The binder covers an exposed strand of an ApeI dehydratase-like domain-containing protein from Morganellaceae, along with a largely hydrophobic patch beside it. This 72-residue minibinder pairs its first strand with the target's strand and rests its second helix on the patch.

Target sequence: MLPVEKTHSLTGPDALSVTLTIPPSLSWFEGHFDSQPVLPGVAQIEWAIYYAARYLNVNTAFSSLEQVKFLSPILPQDEVTLRLTWDAQLHKLQFRYHAFPSADAEPVLMSSGKIRLCP

Starting binder: SNEYEVNFTFSPSEREVMEKLPPELIRELLLVILEGKRYPEEAFKFLEELSKILPPGFAKEFRENLEEIIAQ

This is the structural model for those sequences.
Amino acid sequence: MLPVEKTHSLTGPDALSVTLTIPPSLSWFEGHFDSQPVLPGVAQIEWAIYYAARYLNVNTAFSSLEQVKFLSPILPQDEVTLRLTWDAQLHKLQFRYHAFPSADAEPVLMSSGKIRLCP
Amino acid sequence: SNEYEVNFTFSPSEREVMEKLPPELIRELLLVILEGKRYPEEAFKFLEELSKILPPGFAKEFRENLEEIIAQ
Repeated sequence: MLPVEKTHSLTGPDALSVTLTIPPSLSWFEGHFDSQPVLPGVAQIEWAIYYAARYLNVNTAFSSLEQVKFLSPILPQDEVTLRLTWDAQLHKLQFRYHAFPSADAEPVLMSSGKIRLCP
Repeated sequence: SNEYEVNFTFSPSEREVMEKLPPELIRELLLVILEGKRYPEEAFKFLEELSKILPPGFAKEFRENLEEIIAQ
């Protein structure tokens, strides 16, 4: 189940920024095995792979997770920006999720990591 | 919430088995990997159920790799 895409920007052939809102109705929040409504890490990984396929034409198979860090929970109704950078030589997709608490505030890094997507 | 980091690489033998698994099982394995360090009791309970439908050698190897990661 996908978030709502507000906007996106291609900053190069291998780089993307997409702004997302997190509907409370996502099935990701149902049957979550902790006691709090938070976006699972698996959803964040799947969304990164989905948008890499959609906008960067990266359609290779998942192989590994590297330095995947969850710094702050992403919650229902959050607005976040997902930034993707694809390294075609290393077959690695770098992702970062940022939240923006206000227009004048620095963005807050919510999660980051590298996904190896090998042929 | 506490910051945490996940590093996980499927071994060559694990990747060979995964090529034959349904995509929904792969998603469930990723869920265990990504949530296991924060929620180890629930992750192992879930893995125990998955192990009933996974190849036994794969399930054993995956559990050992997961235990190592969680112990870090």

All structures and outcomes here come from computation, and none from measurement. Each variant is built on the incumbent, the best design so far, and judged against it.

F8, in the binder's first strand, shares a backbone hydrogen bond with target L65. Is F8L any cause for concern?

Result: Yes, binding is predicted to worsen. The variant cannot be placed reliably on the target. Leucine offers the same backbone groups, so the ring may matter for supporting the strand.

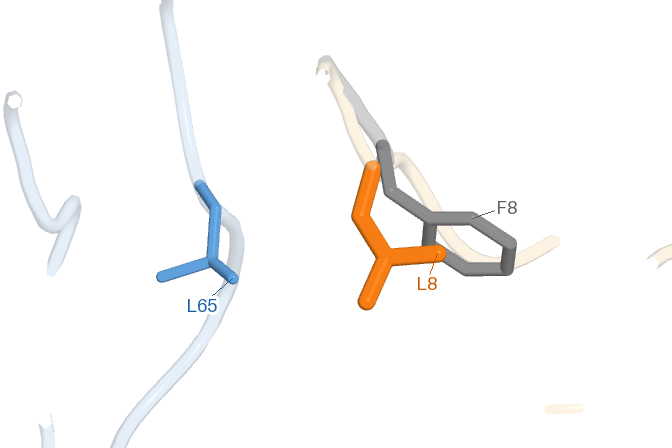
F8L beside target L65, with the old side chain gray, the new one orange and the target residue blue. Dashes in these pictures mark polar contacts in a single prediction; only those that persist from model to model count as bonds in the text.

Binder L34, in the second helix, nestles against target G41, V42, L65 and F70. Is there any binding penalty from L34Y?

Result: Yes, a predicted penalty. No dependable binding arrangement emerges, perhaps because tyrosine is too large and polar for this hydrophobic spot.

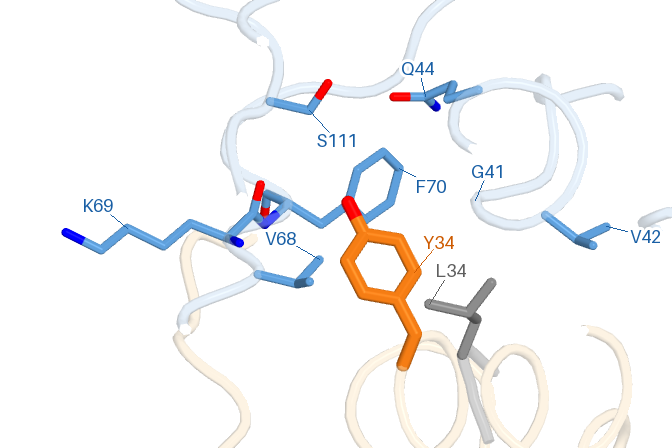
L34Y among target residues including G41, V42 and F70.

One turn away, binder L30 touches target V42 and F62. What affinity change is expected for L30Y?

Result: A decrease. The binder's placement becomes uncertain; a bulky ring probably fits here less easily than leucine.

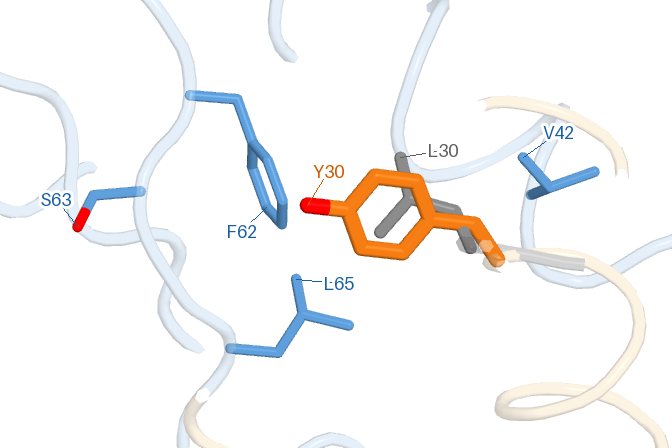
L30Y with target V42, F62, S63 and L65.

Binder E3, in a loop, lies against target L71, while L31 in the second helix grazes target V42. How does predicted affinity respond to E3M with L31H?

Result: It rises, and this variant becomes the incumbent. M3 keeps the L71 contact and H31 settles against V42. Binder L30 gains target I45 and L65, while binder R27 loses target W28. The helix may sit better, but neither substitution can be credited alone.

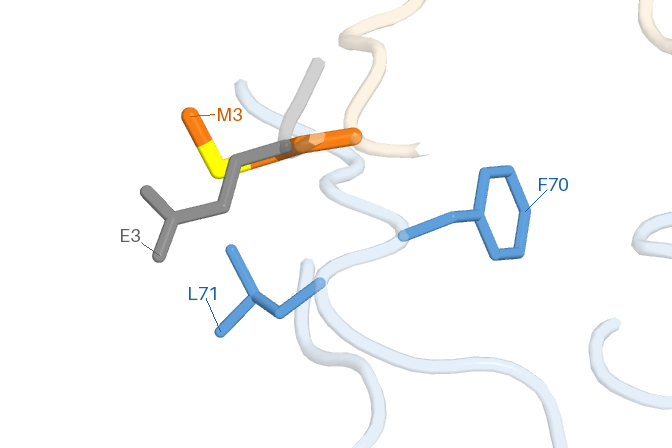
E3M beside target F70 and L71.

Binder L30 now rests on target I45, F62 and L65. Does binding rise after L30K?

Result: No, it is predicted to fall sharply. No convincing complex forms in the model, plausibly because burying a charge among these hydrophobic residues is costly.

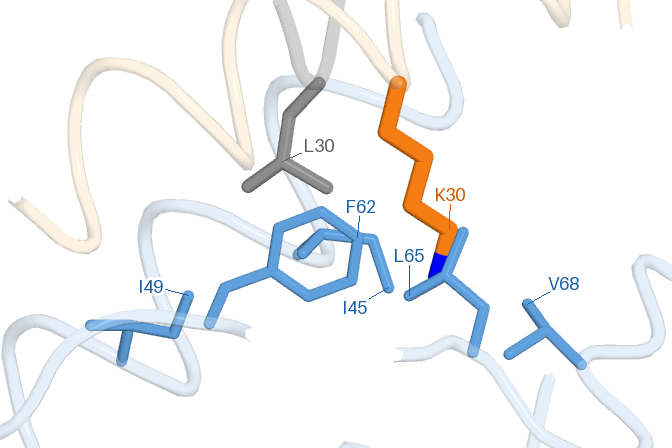
L30K laid onto the earlier design's pose, with target I45, I49, F62, L65 and V68.

Binder E35, in the second helix, only brushes target H32, P40, G41 and V42. Is E35W anything to worry about?

Result: No, predicted binding is about the same, and the incumbent stays. W35 finds no lasting target contact, so its large ring apparently goes unused.

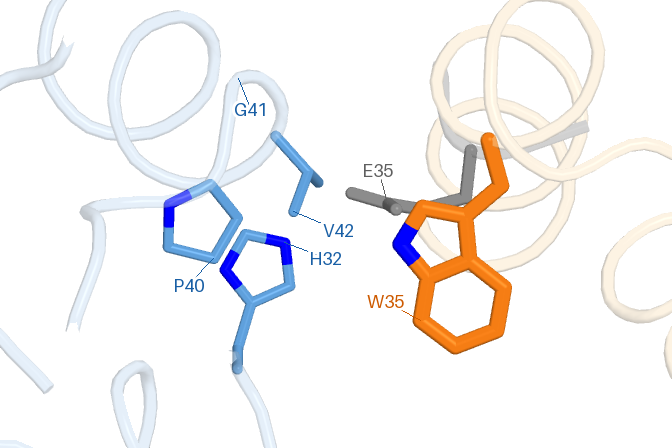
E35W near target H32, P40, G41 and V42.

Binder F10, in the loop after the first strand, touches target F62 and S63 and bonds to the S63 backbone. Does F10L carry a binding penalty?

Result: None; it brings a predicted gain and joins the incumbent. L10 keeps those contacts. Binder E19 and R27 gain target A61 and W28 respectively, while binder L30 loses target I45 and L65. The smaller side chain may let the helices settle differently.

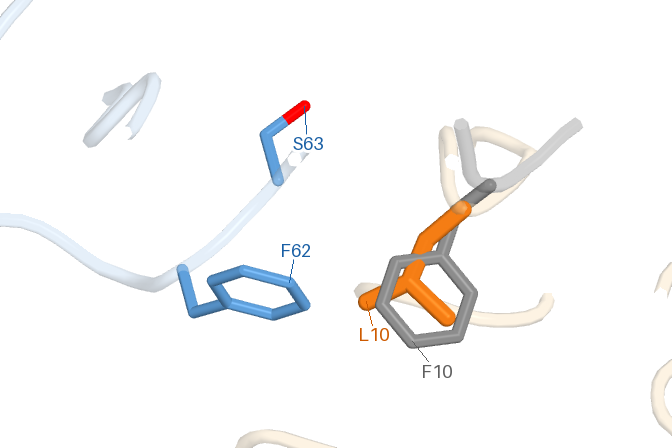
F10L against target F62 and S63.

Binder F8 still pairs with the backbone of target L65. What is the expected affinity change for F8H?

Result: A decrease. H8 keeps the hydrogen bond, so the contacts do not explain the loss. A smaller, more polar ring may support local packing less well.

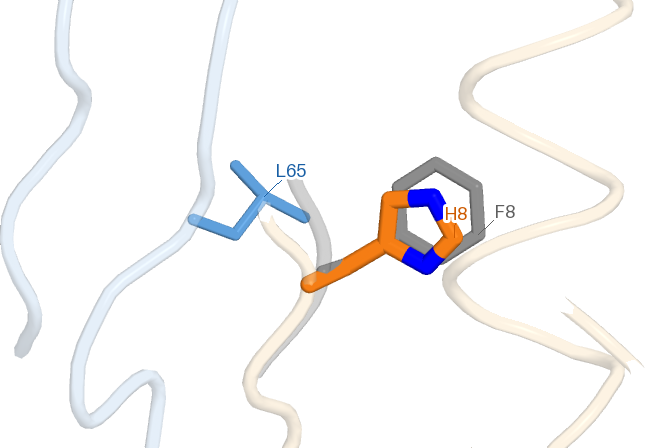
F8H next to target L65.

Binder M3 touches target L71, while A71 in the binder's fourth helix has no persistent target contact. What happens to predicted affinity with M3E and A71S?

Result: It holds about steady, and neither substitution is kept. E3 still touches L71, and S71 stays out of the interface. This hints, without proving it, that L31H mattered more than E3M earlier.

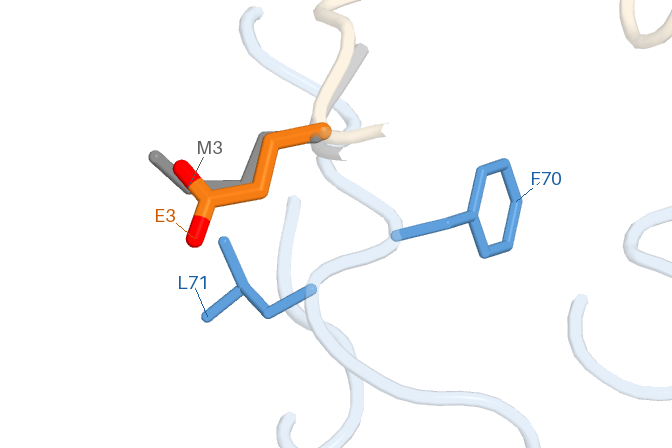
M3E with target F70 and L71.

In the incumbent, binder L30 leans on target F62. Does L30H strengthen binding?

Result: No, predicted binding falls steeply. The binder has no reliable placement, and histidine, like tyrosine and lysine, seems a poor match for this nonpolar surface.

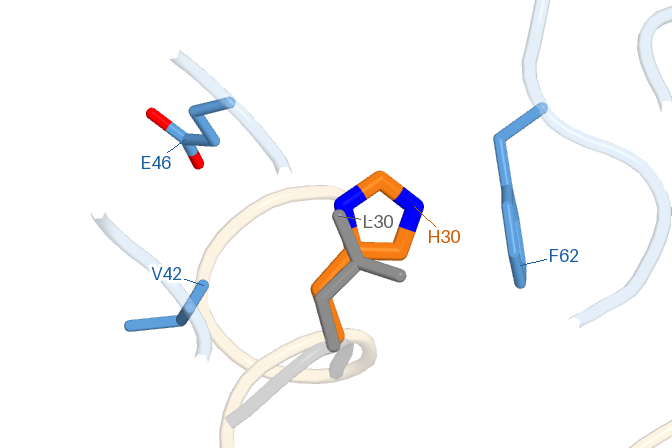
L30H near target V42, E46 and F62.

Binder E5, in the first strand, lies against target Q67 and K69, and binder H31 touches target V42. Should E5Q with H31E raise concern?

Result: Yes, binding is predicted to weaken. Q5 retains only K69, E31 has no stable target contact, and binder L34 loses target I45. Either substitution could be responsible.

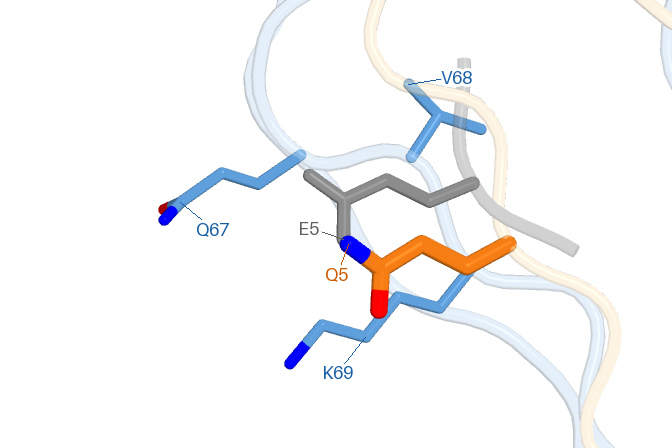
E5Q beside target Q67, V68 and K69.

E5D shortens the binder side chain that touches target Q67 and K69, preserving its charge. Is there a cost to binding?

Result: Yes, a predicted cost. D5 forms a salt bridge with K69 but gives up the packing against both residues. Glutamate's reach may count for more than that charge pair.

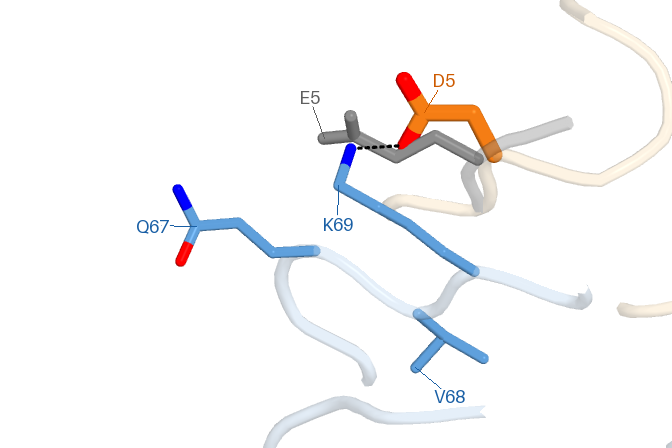
E5D with target Q67, V68 and K69.

E5W puts a large ring at that binder position, where glutamate meets target Q67 and K69. What affinity change is expected?

Result: A large decrease. W5 touches only K69. Binder F8 gains packing with target L65, and binder E35 bonds to the backbone of target G41. However, binder L10 loses target F62 and its backbone bond to S63, and binder E19 loses target A61. The ring may shift the binder, loosening the strand's far end.

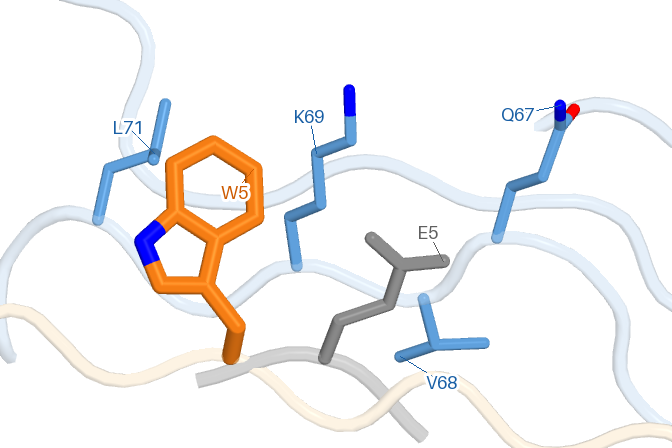
E5W among target Q67, V68, K69 and L71.

Binder N2, in a loop, skims target F70 and L71, and binder F8 bonds to the backbone of target L65. How do N2S and F8I together affect predicted affinity?

Result: It falls sharply, leaving no trustworthy model of the complex. The earlier F8 variants make loss of the ring the likelier cause, though N2S may contribute.

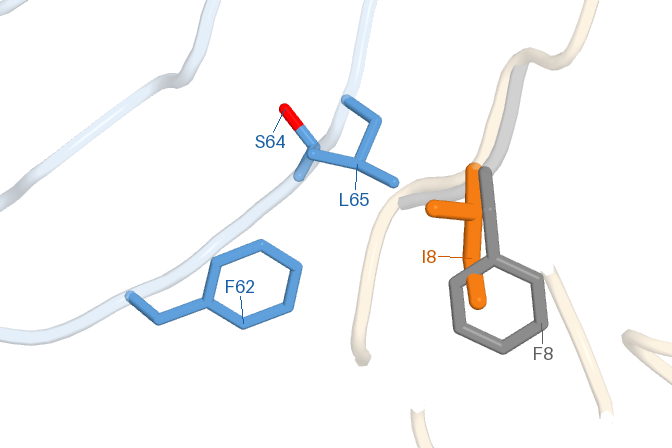
F8I near target F62, S64 and L65.

Binder R27, in the second helix, contacts target W28 and forms a salt bridge with target E46. Does binding improve with R27P?

Result: No, it is predicted to fall. P27 touches E46 but loses the salt bridge and W28. Proline may also disturb the helix.

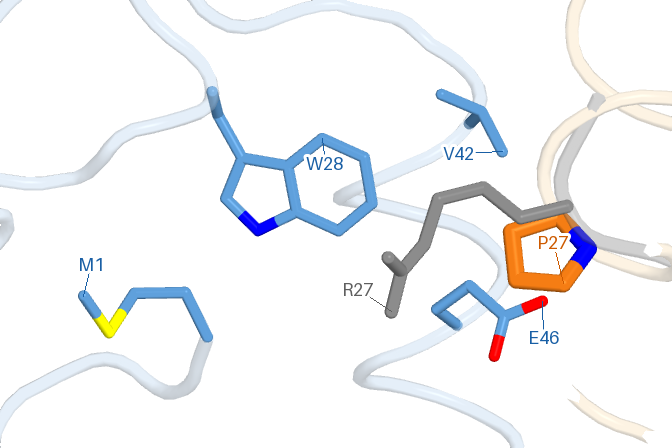
R27P with target M1, W28, V42 and E46.

Binder I26, also in the second helix, makes no consistent target contact. Is I26F a reason to worry?

Result: No, it is predicted to enhance binding and joins the incumbent. F26 reaches target F62, and binder L30 gains target V42 and I45. The ring probably extends the hydrophobic interface.

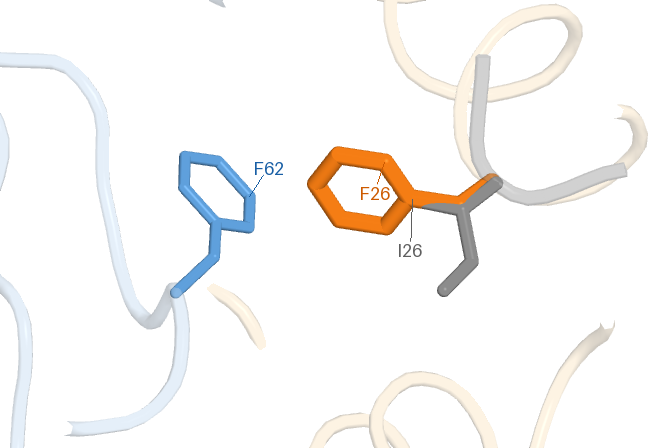
I26F beside target F62.

Binder E19, in the first helix, rests against target A61. Any binding penalty from E19K?

Result: None; predicted binding improves, and the substitution is kept. K19 also touches A61, so the contacts leave the gain unexplained. The reversed charge may suit its surroundings better.

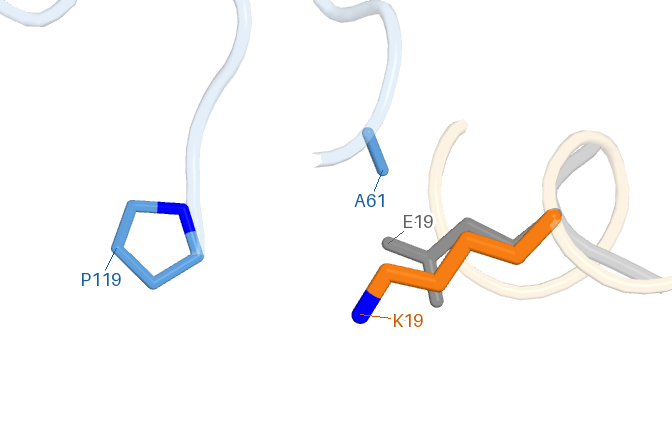
E19K with target A61 and P119.

Binder F8 bonds to the backbone of target L65, while binder L10 touches target F62 and S63. What affinity change is expected for F8L with L10F?

Result: A large decrease. Both positions keep their backbone bonds, and F10 touches F62 but loses its packing against S63. Binder Y4 gains a backbone bond to target F70, and binder Y39 reaches target F33. Meanwhile, binder V6 loses its backbone bond to target Q67, and binder M18 and L30 lose F62. A ring at position 10 apparently cannot stand in for one at 8.

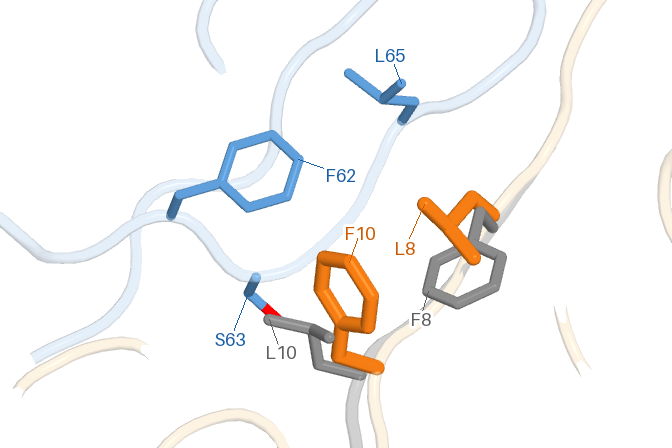
F8L and L10F with target F62, S63 and L65.

The best design overall carries E3M, F10L, E19K, I26F and L31H. It has a confidently modelled interface and is predicted to bind far better than the start.

Final binder: SNMYEVNFTLSPSEREVMKKLPPELFRELLHVILEGKRYPEEAFKFLEELSKILPPGFAKEFRENLEEIIAQ

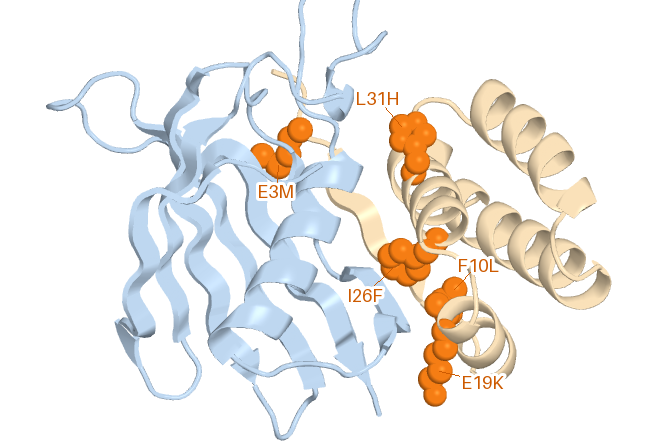
The final complex, with the target pale blue, the binder pale orange and side chains changed from the start as orange spheres.

The predictions favor a binder whose residues 6, 8 and 10 pair with the target backbone between S63 and V68. Along this stretch of the binder they prefer glutamate at 5, reaching target Q67 and K69, phenylalanine at 8, and leucine over phenylalanine at 10.

On the hydrophobic patch, they favor binder leucines at 30 and 34 against target V42 and I45, and phenylalanine at 26 joining binder L10, M18 and L30 around target F62. At the margins, they favor arginine at 27 for target W28 and E46, lysine over glutamate at 19 and, less certainly, histidine at 31. They argue against polar or charged side chains at binder position 30, tyrosine at 30 or 34, proline at 27, aspartate or tryptophan at 5, and giving up the phenylalanine at 8.